Predicted binders to a tRNA ligase C-terminal domain: notes on one design series

The target is a His/Gly/Thr/Pro-type tRNA ligase C-terminal domain-containing protein from Paenibacillus.

Target sequence: MESIMEMLRERELSLPVAQAAVVPIGEEGKSGALKAAAALRRAGIRTSLETGSRRLKKTLAAASAKGIRYVVLVGSDEAASGVVRLKDMRESKESLLSMQEAAAMIQDQPY
Starting binder sequence: MNLRELRRILRMIRYALIRQEDMLVDLLDTAGPGSARIILRILETFNVFWEYLDAFEDVIEREERRRRNQ

Backbone model:
């Protein structure tokens, strides 16, 4: 299908809505956030990783504006404890979960 | 090239990327501070690859739906 190549040229590649956005909290959270993003991707979850230095409030607002349902927060405490903070942007709930639990929760309600 | 073949190729690329990420994450667990910084920078660049890969898959999926509905 030659038109797929044409579609890519004629419009800027649109980024699909990720199911989850992973956000490191502080420099100490970067390693854990990268591990979390890799784990979610291995589970088949479309995942974006925040790599910028934006303040958390702006990052959450951007995720909400893009319609991303889940935000996975990883700071030093979470990394040290082997957990992540899963924020469900639709239900306005926050849970402290293992990566396995977080991945399962996202897979159960991916939209 | 047809949509089925494009989708197969993208799945192969996705699988390779997952394997490379897994190896780097495993290596990160035993790396010293200097090597760890380099590994983290490499993993950060993978985010660009994932963004484009997901976009390509989305375009293909939308085109497949469009053809079924026509």

Every structure and every binding effect described here was computed; nothing was measured in a laboratory.

The first mutant carried two swaps in the binder's second helix, E44->D and N47->W. Together they were predicted to weaken binding severely. In the starting design, E44 lay against the target's L34, while N47 hydrogen-bonded to the target's R41 and to the backbone of L49, which it also touched. With both swaps in place, the model no longer settled on a trustworthy arrangement. One likely reason is size: tryptophan is far bulkier than asparagine and a poor stand-in for its polar contacts. The starting design remained the running best.

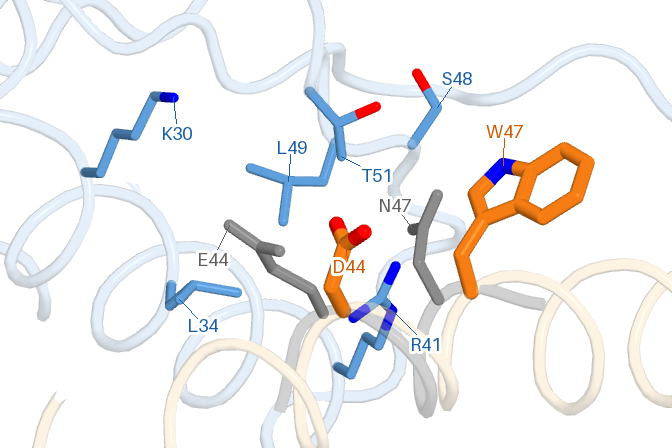
Close-up of the binder swaps N47->W and E44->D, with old side chains gray, new ones orange, and target residues K30, L34, R41, S48, L49 and T51 blue. Throughout, dashed lines are the polar contacts of just the one model drawn; the text counts only contacts that most of the models share.

The next mutant combined L10->I in the first helix with E51->R and V59->E in the second. It was predicted to weaken binding, by a plain margin. Before the swaps, L10 and V59 had no lasting contact with the target, and E51 only grazed the target's L15. Afterward the predicted placement was too uncertain to read contacts from, so nothing at the interface explains the loss or says which swap caused it. The starting design was kept.

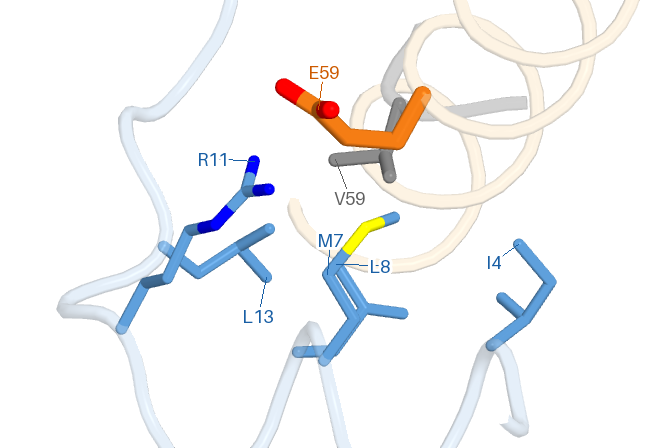
Close-up of the binder swap V59->E, with target residues I4, M7, L8, R11 and L13.

Another mutant of the starting design brought together L6->K in the first helix and L40->I and E51->R in the second. This set was predicted to strengthen binding, and it became the running best. K6, like L6, made no lasting contact. I40 kept its hold on the target's L34 but gave up S31. R51 now rested firmly on L15, and the unchanged E44 picked up T51. Arginine's longer side chain may cover L15 better than glutamate's did, though the three swaps were not separated.

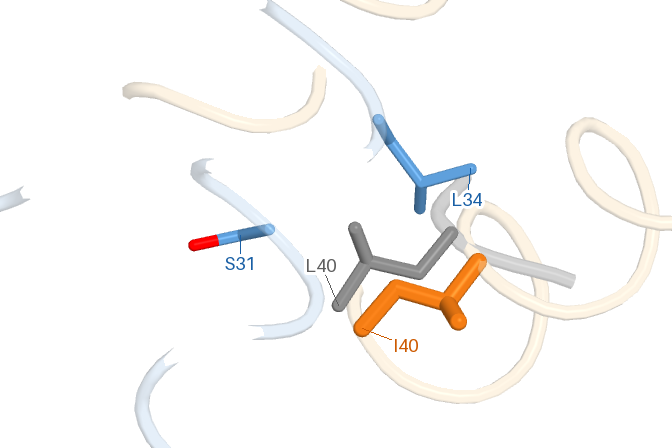
Close-up of the binder swap L40->I, with target residues S31 and L34.

On that background came I18->Q in the first helix and F56->V in the second. The pair was predicted to leave binding about where it was. I18 had sat against the target's R42; Q18 only brushed R41 and R42. F56 had touched the target's I4, and the smaller V56 had no lasting contact. Meanwhile R51 gained a hydrogen bond to the backbone of P16 and contacts with A18 and S48, which may have offset the losses. The running best did not change.

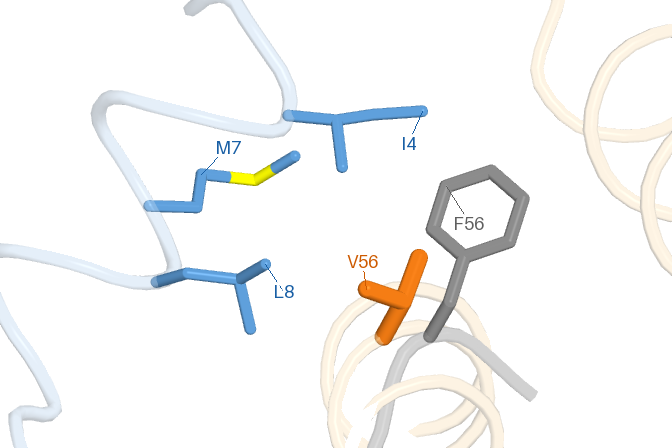
Close-up of the binder swap F56->V, with target residues I4, M7 and L8.

Three swaps followed: I18->P in the first helix, and R51->Q and D54->E in the second. The predicted effect was to weaken binding severely. In the running best these positions rested on the target's R42, L15 and R46 respectively, but the mutant gave no dependable placement. Proline is a natural suspect, since it tends to disrupt the middle of a helix, yet the swaps at 51 and 54 came along with it and cannot be cleared. The running best was retained.

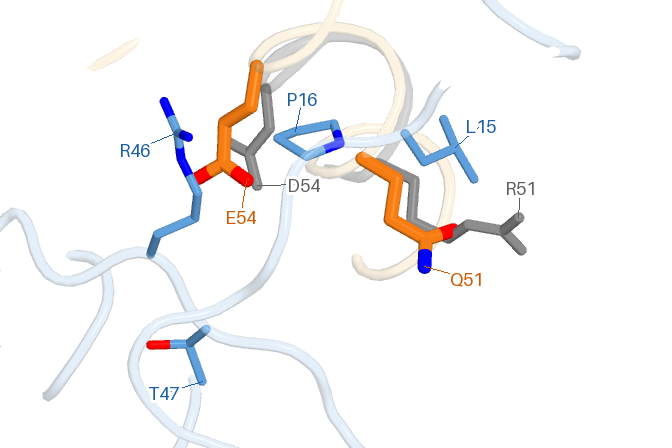
Close-up of the binder swaps D54->E and R51->Q, with target residues L15, P16, R46 and T47.

Next, K6->L in the first helix was joined by D54->T and R62->Q in the second. This mutant was predicted to weaken binding, plainly but not drastically. L6 and Q62 brushed the target's I4 and R11, where K6 and R62 had made no lasting contact. T54 still lay against R46, but without aspartate's negative charge, and the neighboring D58 and E61 both lost their salt bridges to that same arginine. Less negative charge around R46 may account for part of the drop. The running best stood.

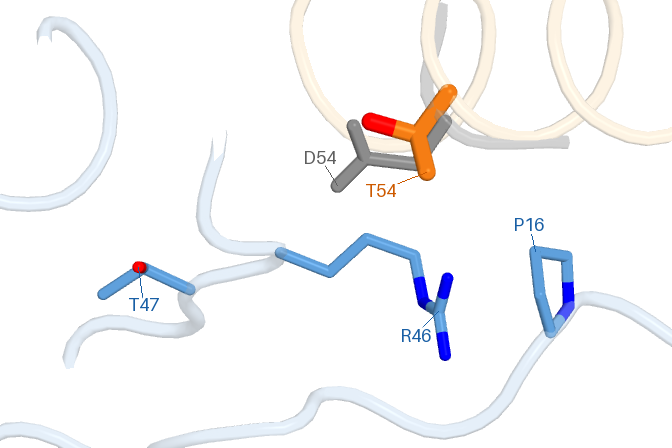
Close-up of the binder swap D54->T, with target residues P16, R46 and T47.

The mutant after that changed three contact positions in the second helix: I40->Y, W50->D and R51->L. Binding was predicted to weaken severely. I40 had been seated on the target's L34, W50 on R41 and R51 on L15; no reliable placement survived the swaps. An acid at 50 could in principle pair with R41, but it gives up tryptophan's broad aromatic surface, which may matter more there. With all three changed at once, blame cannot be assigned. The running best was unchanged.

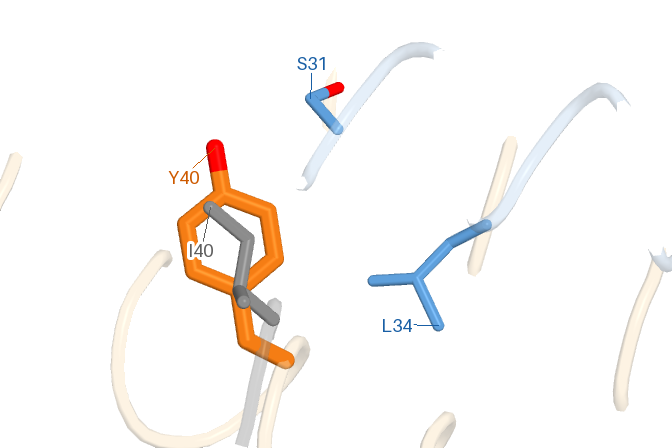
Close-up of the binder swap I40->Y, with target residues S31 and L34.

Two neighbors in the second helix were then swapped, A55->V and F56->V. The pair was predicted to weaken binding by a plain margin. V55 made firmer contact with the target's L8, L15 and P16 than A55 had, but V56 lost F56's contact with I4. Farther off, E21 let go of A38, and D58 and E61 lost their salt bridges to R46. The larger side chain at 55 may have disturbed the fit, although its own contacts improved. The running best was kept.

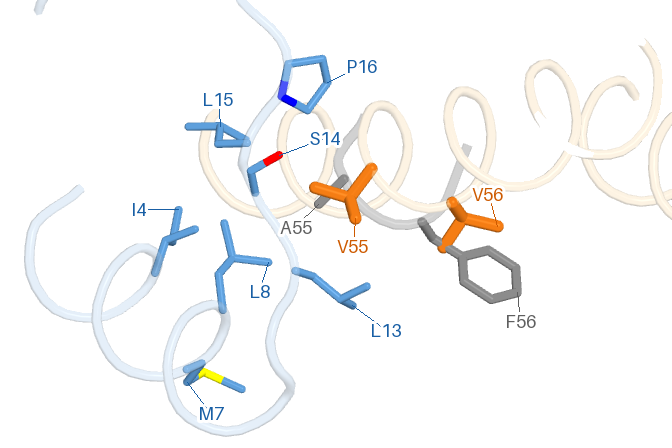
Close-up of the binder swaps A55->V and F56->V, with target residues I4, M7, L8, L13, S14, L15 and P16.

I40->L, W50->E and D54->Y, all in the second helix, made up the following mutant. It was predicted to weaken binding severely, even though the swapped positions kept their contacts. L40 touched the target's S31 as well as L34, E50 stayed against R41, and Y54 reached P16 while holding R46. What disappeared were the salt bridges from D58 and E61 to R46. Losing the negative charge at 54 and the aromatic ring at 50 may both have hurt, but the trio was not taken apart. The running best carried on.

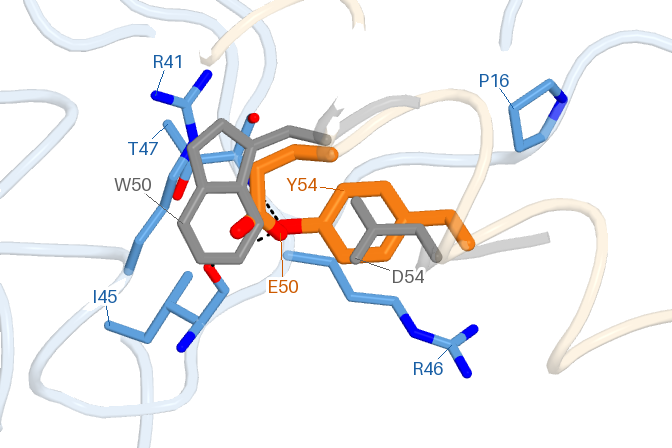
Close-up of the binder swaps D54->Y and W50->E, with target residues P16, R41, I45, R46 and T47.

The next mutant held L28->A in the first helix, with I40->Q and R51->Q in the second. Binding was predicted to weaken severely, and the binder shifted its position on the target. L28 had rested on the target's S31, and A28 had no lasting contact. Q40 turned up against K30 instead of L34, Q51 still touched L15, and E21 lost A38. Two greasy side chains had been trimmed or made polar, a plausible cause of the looser fit. The running best stayed in place.

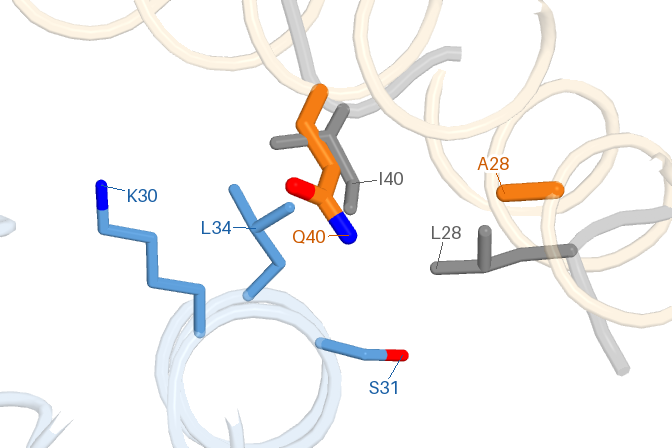
Close-up of the binder swaps I40->Q and L28->A, with target residues K30, S31 and L34.

Two swaps one helical turn apart came next, N47->S and W50->F. They were predicted to strengthen binding, and this mutant became the running best. S47 kept both hydrogen bonds that N47 had made, to the target's R41 and to the backbone of L49, though it lost some packing on L49. F50 still lay against R41. The smaller pair seems to preserve the needed polarity at 47 and the aromatic face at 50 with less bulk, but the contacts do not show which swap brought the gain.

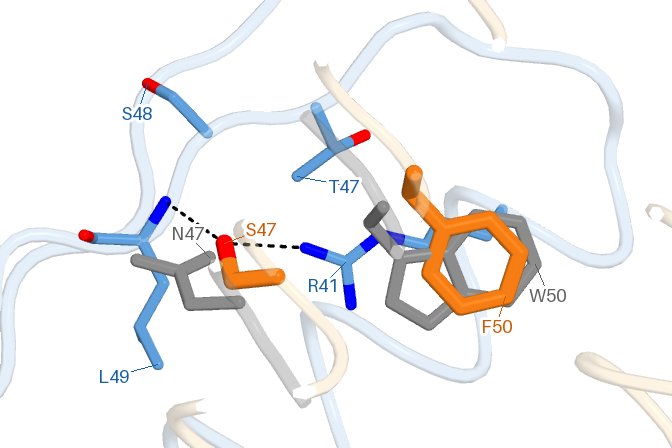
Close-up of the binder swaps N47->S and W50->F, with target residues R41, T47, S48 and L49.

From there, R8->A and I18->H in the first helix were combined with E44->I in the second. The trio was predicted to strengthen binding and became the running best. Position 8 had no lasting contact before or after. H18 touched both R41 and R42 of the target, where I18 had touched only R42. I44 kept T51 and added L49, and the unchanged A55 gained L13. A greasy side chain at 44 suits a leucine neighbor, which may explain some of the gain; the share of each swap is unknown.

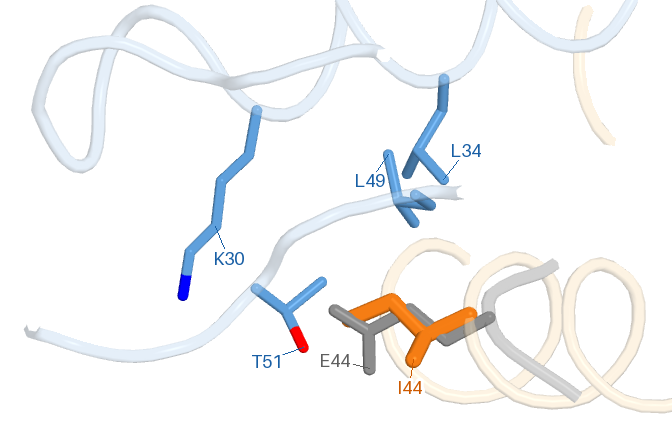
Close-up of the binder swap E44->I, with target residues K30, L34, L49 and T51.

V25->L in the first helix and V59->E in the second were tried on the new background. Binding was predicted to stay about the same. L25 held the target's K35 and added L34, as a longer greasy side chain might. E59, being charged, lost the contact V59 had with M7. Elsewhere I44 lost L49, A55 lost L13 and F56 lost I4. Gains and losses may simply have balanced. The running best was not replaced.

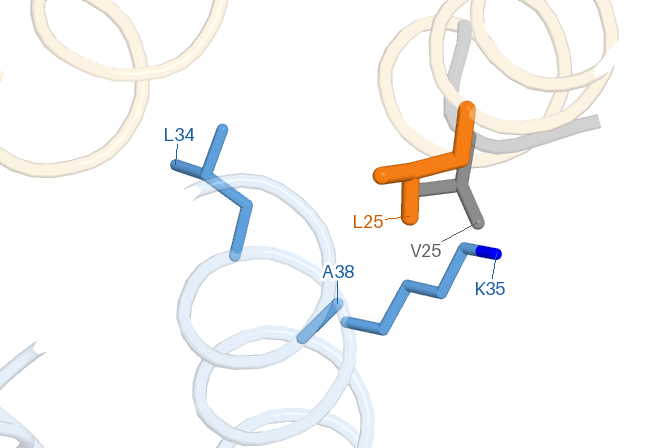
Close-up of the binder swap V25->L, with target residues L34, K35 and A38.

V25->L returned in other company: R11->A, also in the first helix, and A55->G in the second. Again the prediction was essentially no change. L25 once more touched both L34 and K35 of the target. The binder's own R11 had made no lasting contact, and neither did A11. G55 only skimmed L15 and P16, where A55 had rested on L13 and L15; D54 lost P16 and F56 lost L8. The extra reach at 25 may have paid for the thinner contact at 55. The running best remained.

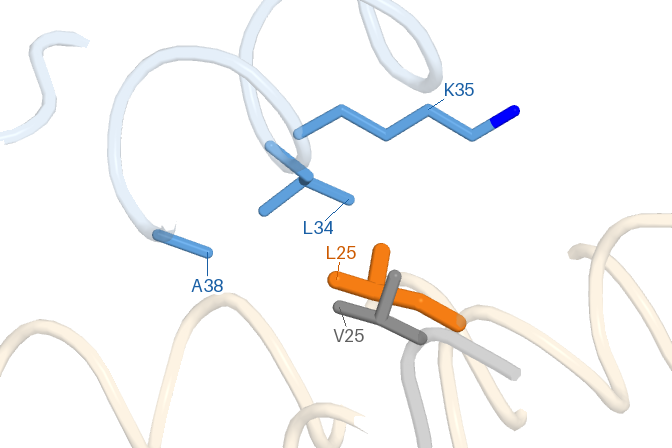
Close-up of the binder swap V25->L, with target residues L34, K35 and A38.

The second helix then received S47->G and D54->I. This pair was predicted to weaken binding severely. S47 had hydrogen-bonded to the target's R41 and rested on L49; G47, with no side chain to do either, only brushed R41 and T47. I54 kept R46 and gained G44, but lost P16 along with its negative charge. Y52 and A55 picked up new contacts on L15 and P16, while L28, I44 and R51 each lost one. Either swap could plausibly be costly. The running best was left as it was.

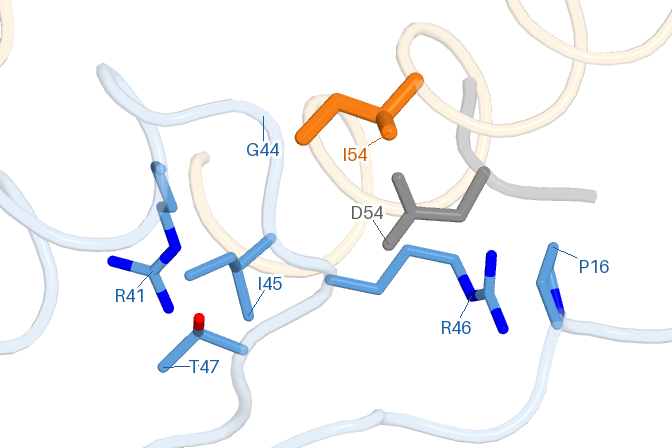
Close-up of the binder swap D54->I, with target residues P16, R41, G44, I45, R46 and T47.

L17->M in the first helix joined A55->G and V59->E in the second. The predicted result was nearly level with the running best, which was kept. Position 17 had no lasting contact either way. G55 merely skimmed the target's R11, L15 and P16, and E59 did the same with M7 and R11; F56 also lost I4. These are thinner contacts at the far end of the helix, yet the prediction hardly moved, and the contacts do not say why.

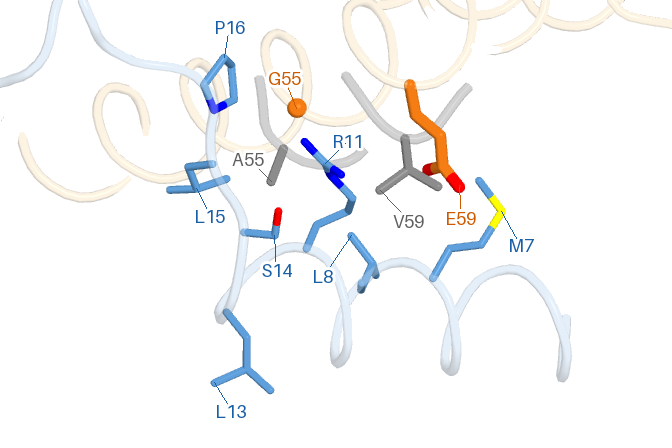
Close-up of the binder swaps A55->G and V59->E, with target residues M7, L8, R11, L13, S14, L15 and P16.

R11->A in the first helix was next paired with D58->S in the second. Binding was predicted to weaken by a plain margin. The binder's R11 made no lasting contact before the swap, nor did A11. S58 stayed against the target's P16, but without a charge it could not keep D58's salt bridge to R46. A55 also lost L13, and F56 lost I4 and L8. The missing salt bridge is the likeliest reason, though not an isolated one. The running best was retained.

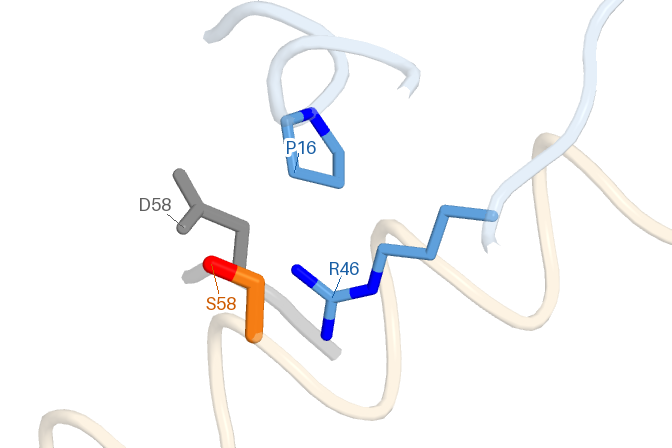
Close-up of the binder swap D58->S, with target residues P16 and R46.

V25->G in the first helix went together with A55->E and D58->E in the second. The mutant was predicted to weaken binding severely. G25 lost the target's K35 entirely. E55 formed a salt bridge with R11 and touched L15 and P16, while E58 kept the salt bridge to R46 but not the contact with P16. L28, I44 and D54 each lost a contact as well. Glycine removes the greasy side chain at 25 and can loosen a helix, so it may be a large part of the loss. The running best did not move.

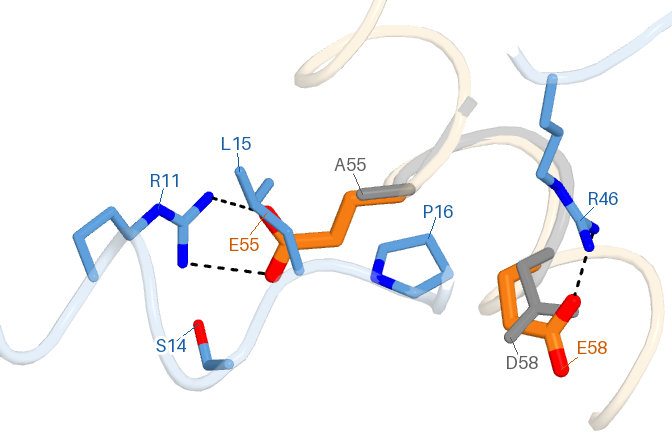
Close-up of the binder swaps A55->E and D58->E, with target residues R11, S14, L15, P16 and R46 and the old binder laid onto the new pose.

The overall best was therefore the mutant that added R8->A, I18->H and E44->I to the earlier gains. It is predicted to bind far more strongly than the starting design, with a confidently modelled interface.

Final binder sequence: MNLREKRAILRMIRYALHRQEDMLVDLLDTAGPGSARIIIRILITFSVFFRYLDAFEDVIEREERRRRNQ

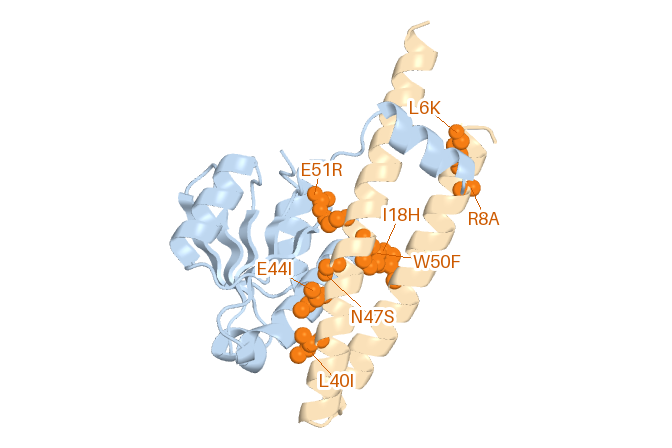
The whole final complex, with the target pale blue, the binder pale orange, and side chains that differ from the starting design shown as orange spheres.

Taken together, the predictions favor a binder whose two helices match a strongly basic surface broken by greasy patches. Against the target's R41, R42 and K35, the first helix offers acids at 21, 22 and 29, with histidine at 18 in the best design. Around R46, acids at 54, 58 and 61 look valuable: every mutant changed at 54 or 58 was predicted to be worse, including those with glutamate there, although other swaps always came along.

The greasy patches call for fitted side chains. Near L34, K35 and S31, the best design uses V25, L28, I40 and L43. Leucine at 25 was tolerated twice, whereas glycine there, alanine at 28, and tyrosine or glutamine at 40 appeared only in mutants predicted to be much worse. Isoleucine at 44 suits L49 and T51. Position 47 favors a small polar side chain that can hydrogen-bond; tryptophan and glycine both came with severe losses. Position 50 favors an aromatic ring over R41, since both acids tried there accompanied severe losses.

At 51, arginine reaches the loop around P16, and replacing it with glutamine or leucine always coincided with a severe loss. The far end of the second helix is more forgiving: glycine at 55 and glutamate at 59 were each tolerated in some combinations, though valine or glutamate at 55 came with losses. The predictions advise against proline within the first helix, against bulk at 47, and against giving up negative charge near R46. Because no swap was tested alone, each of these lessons is a lead to follow, not a settled rule.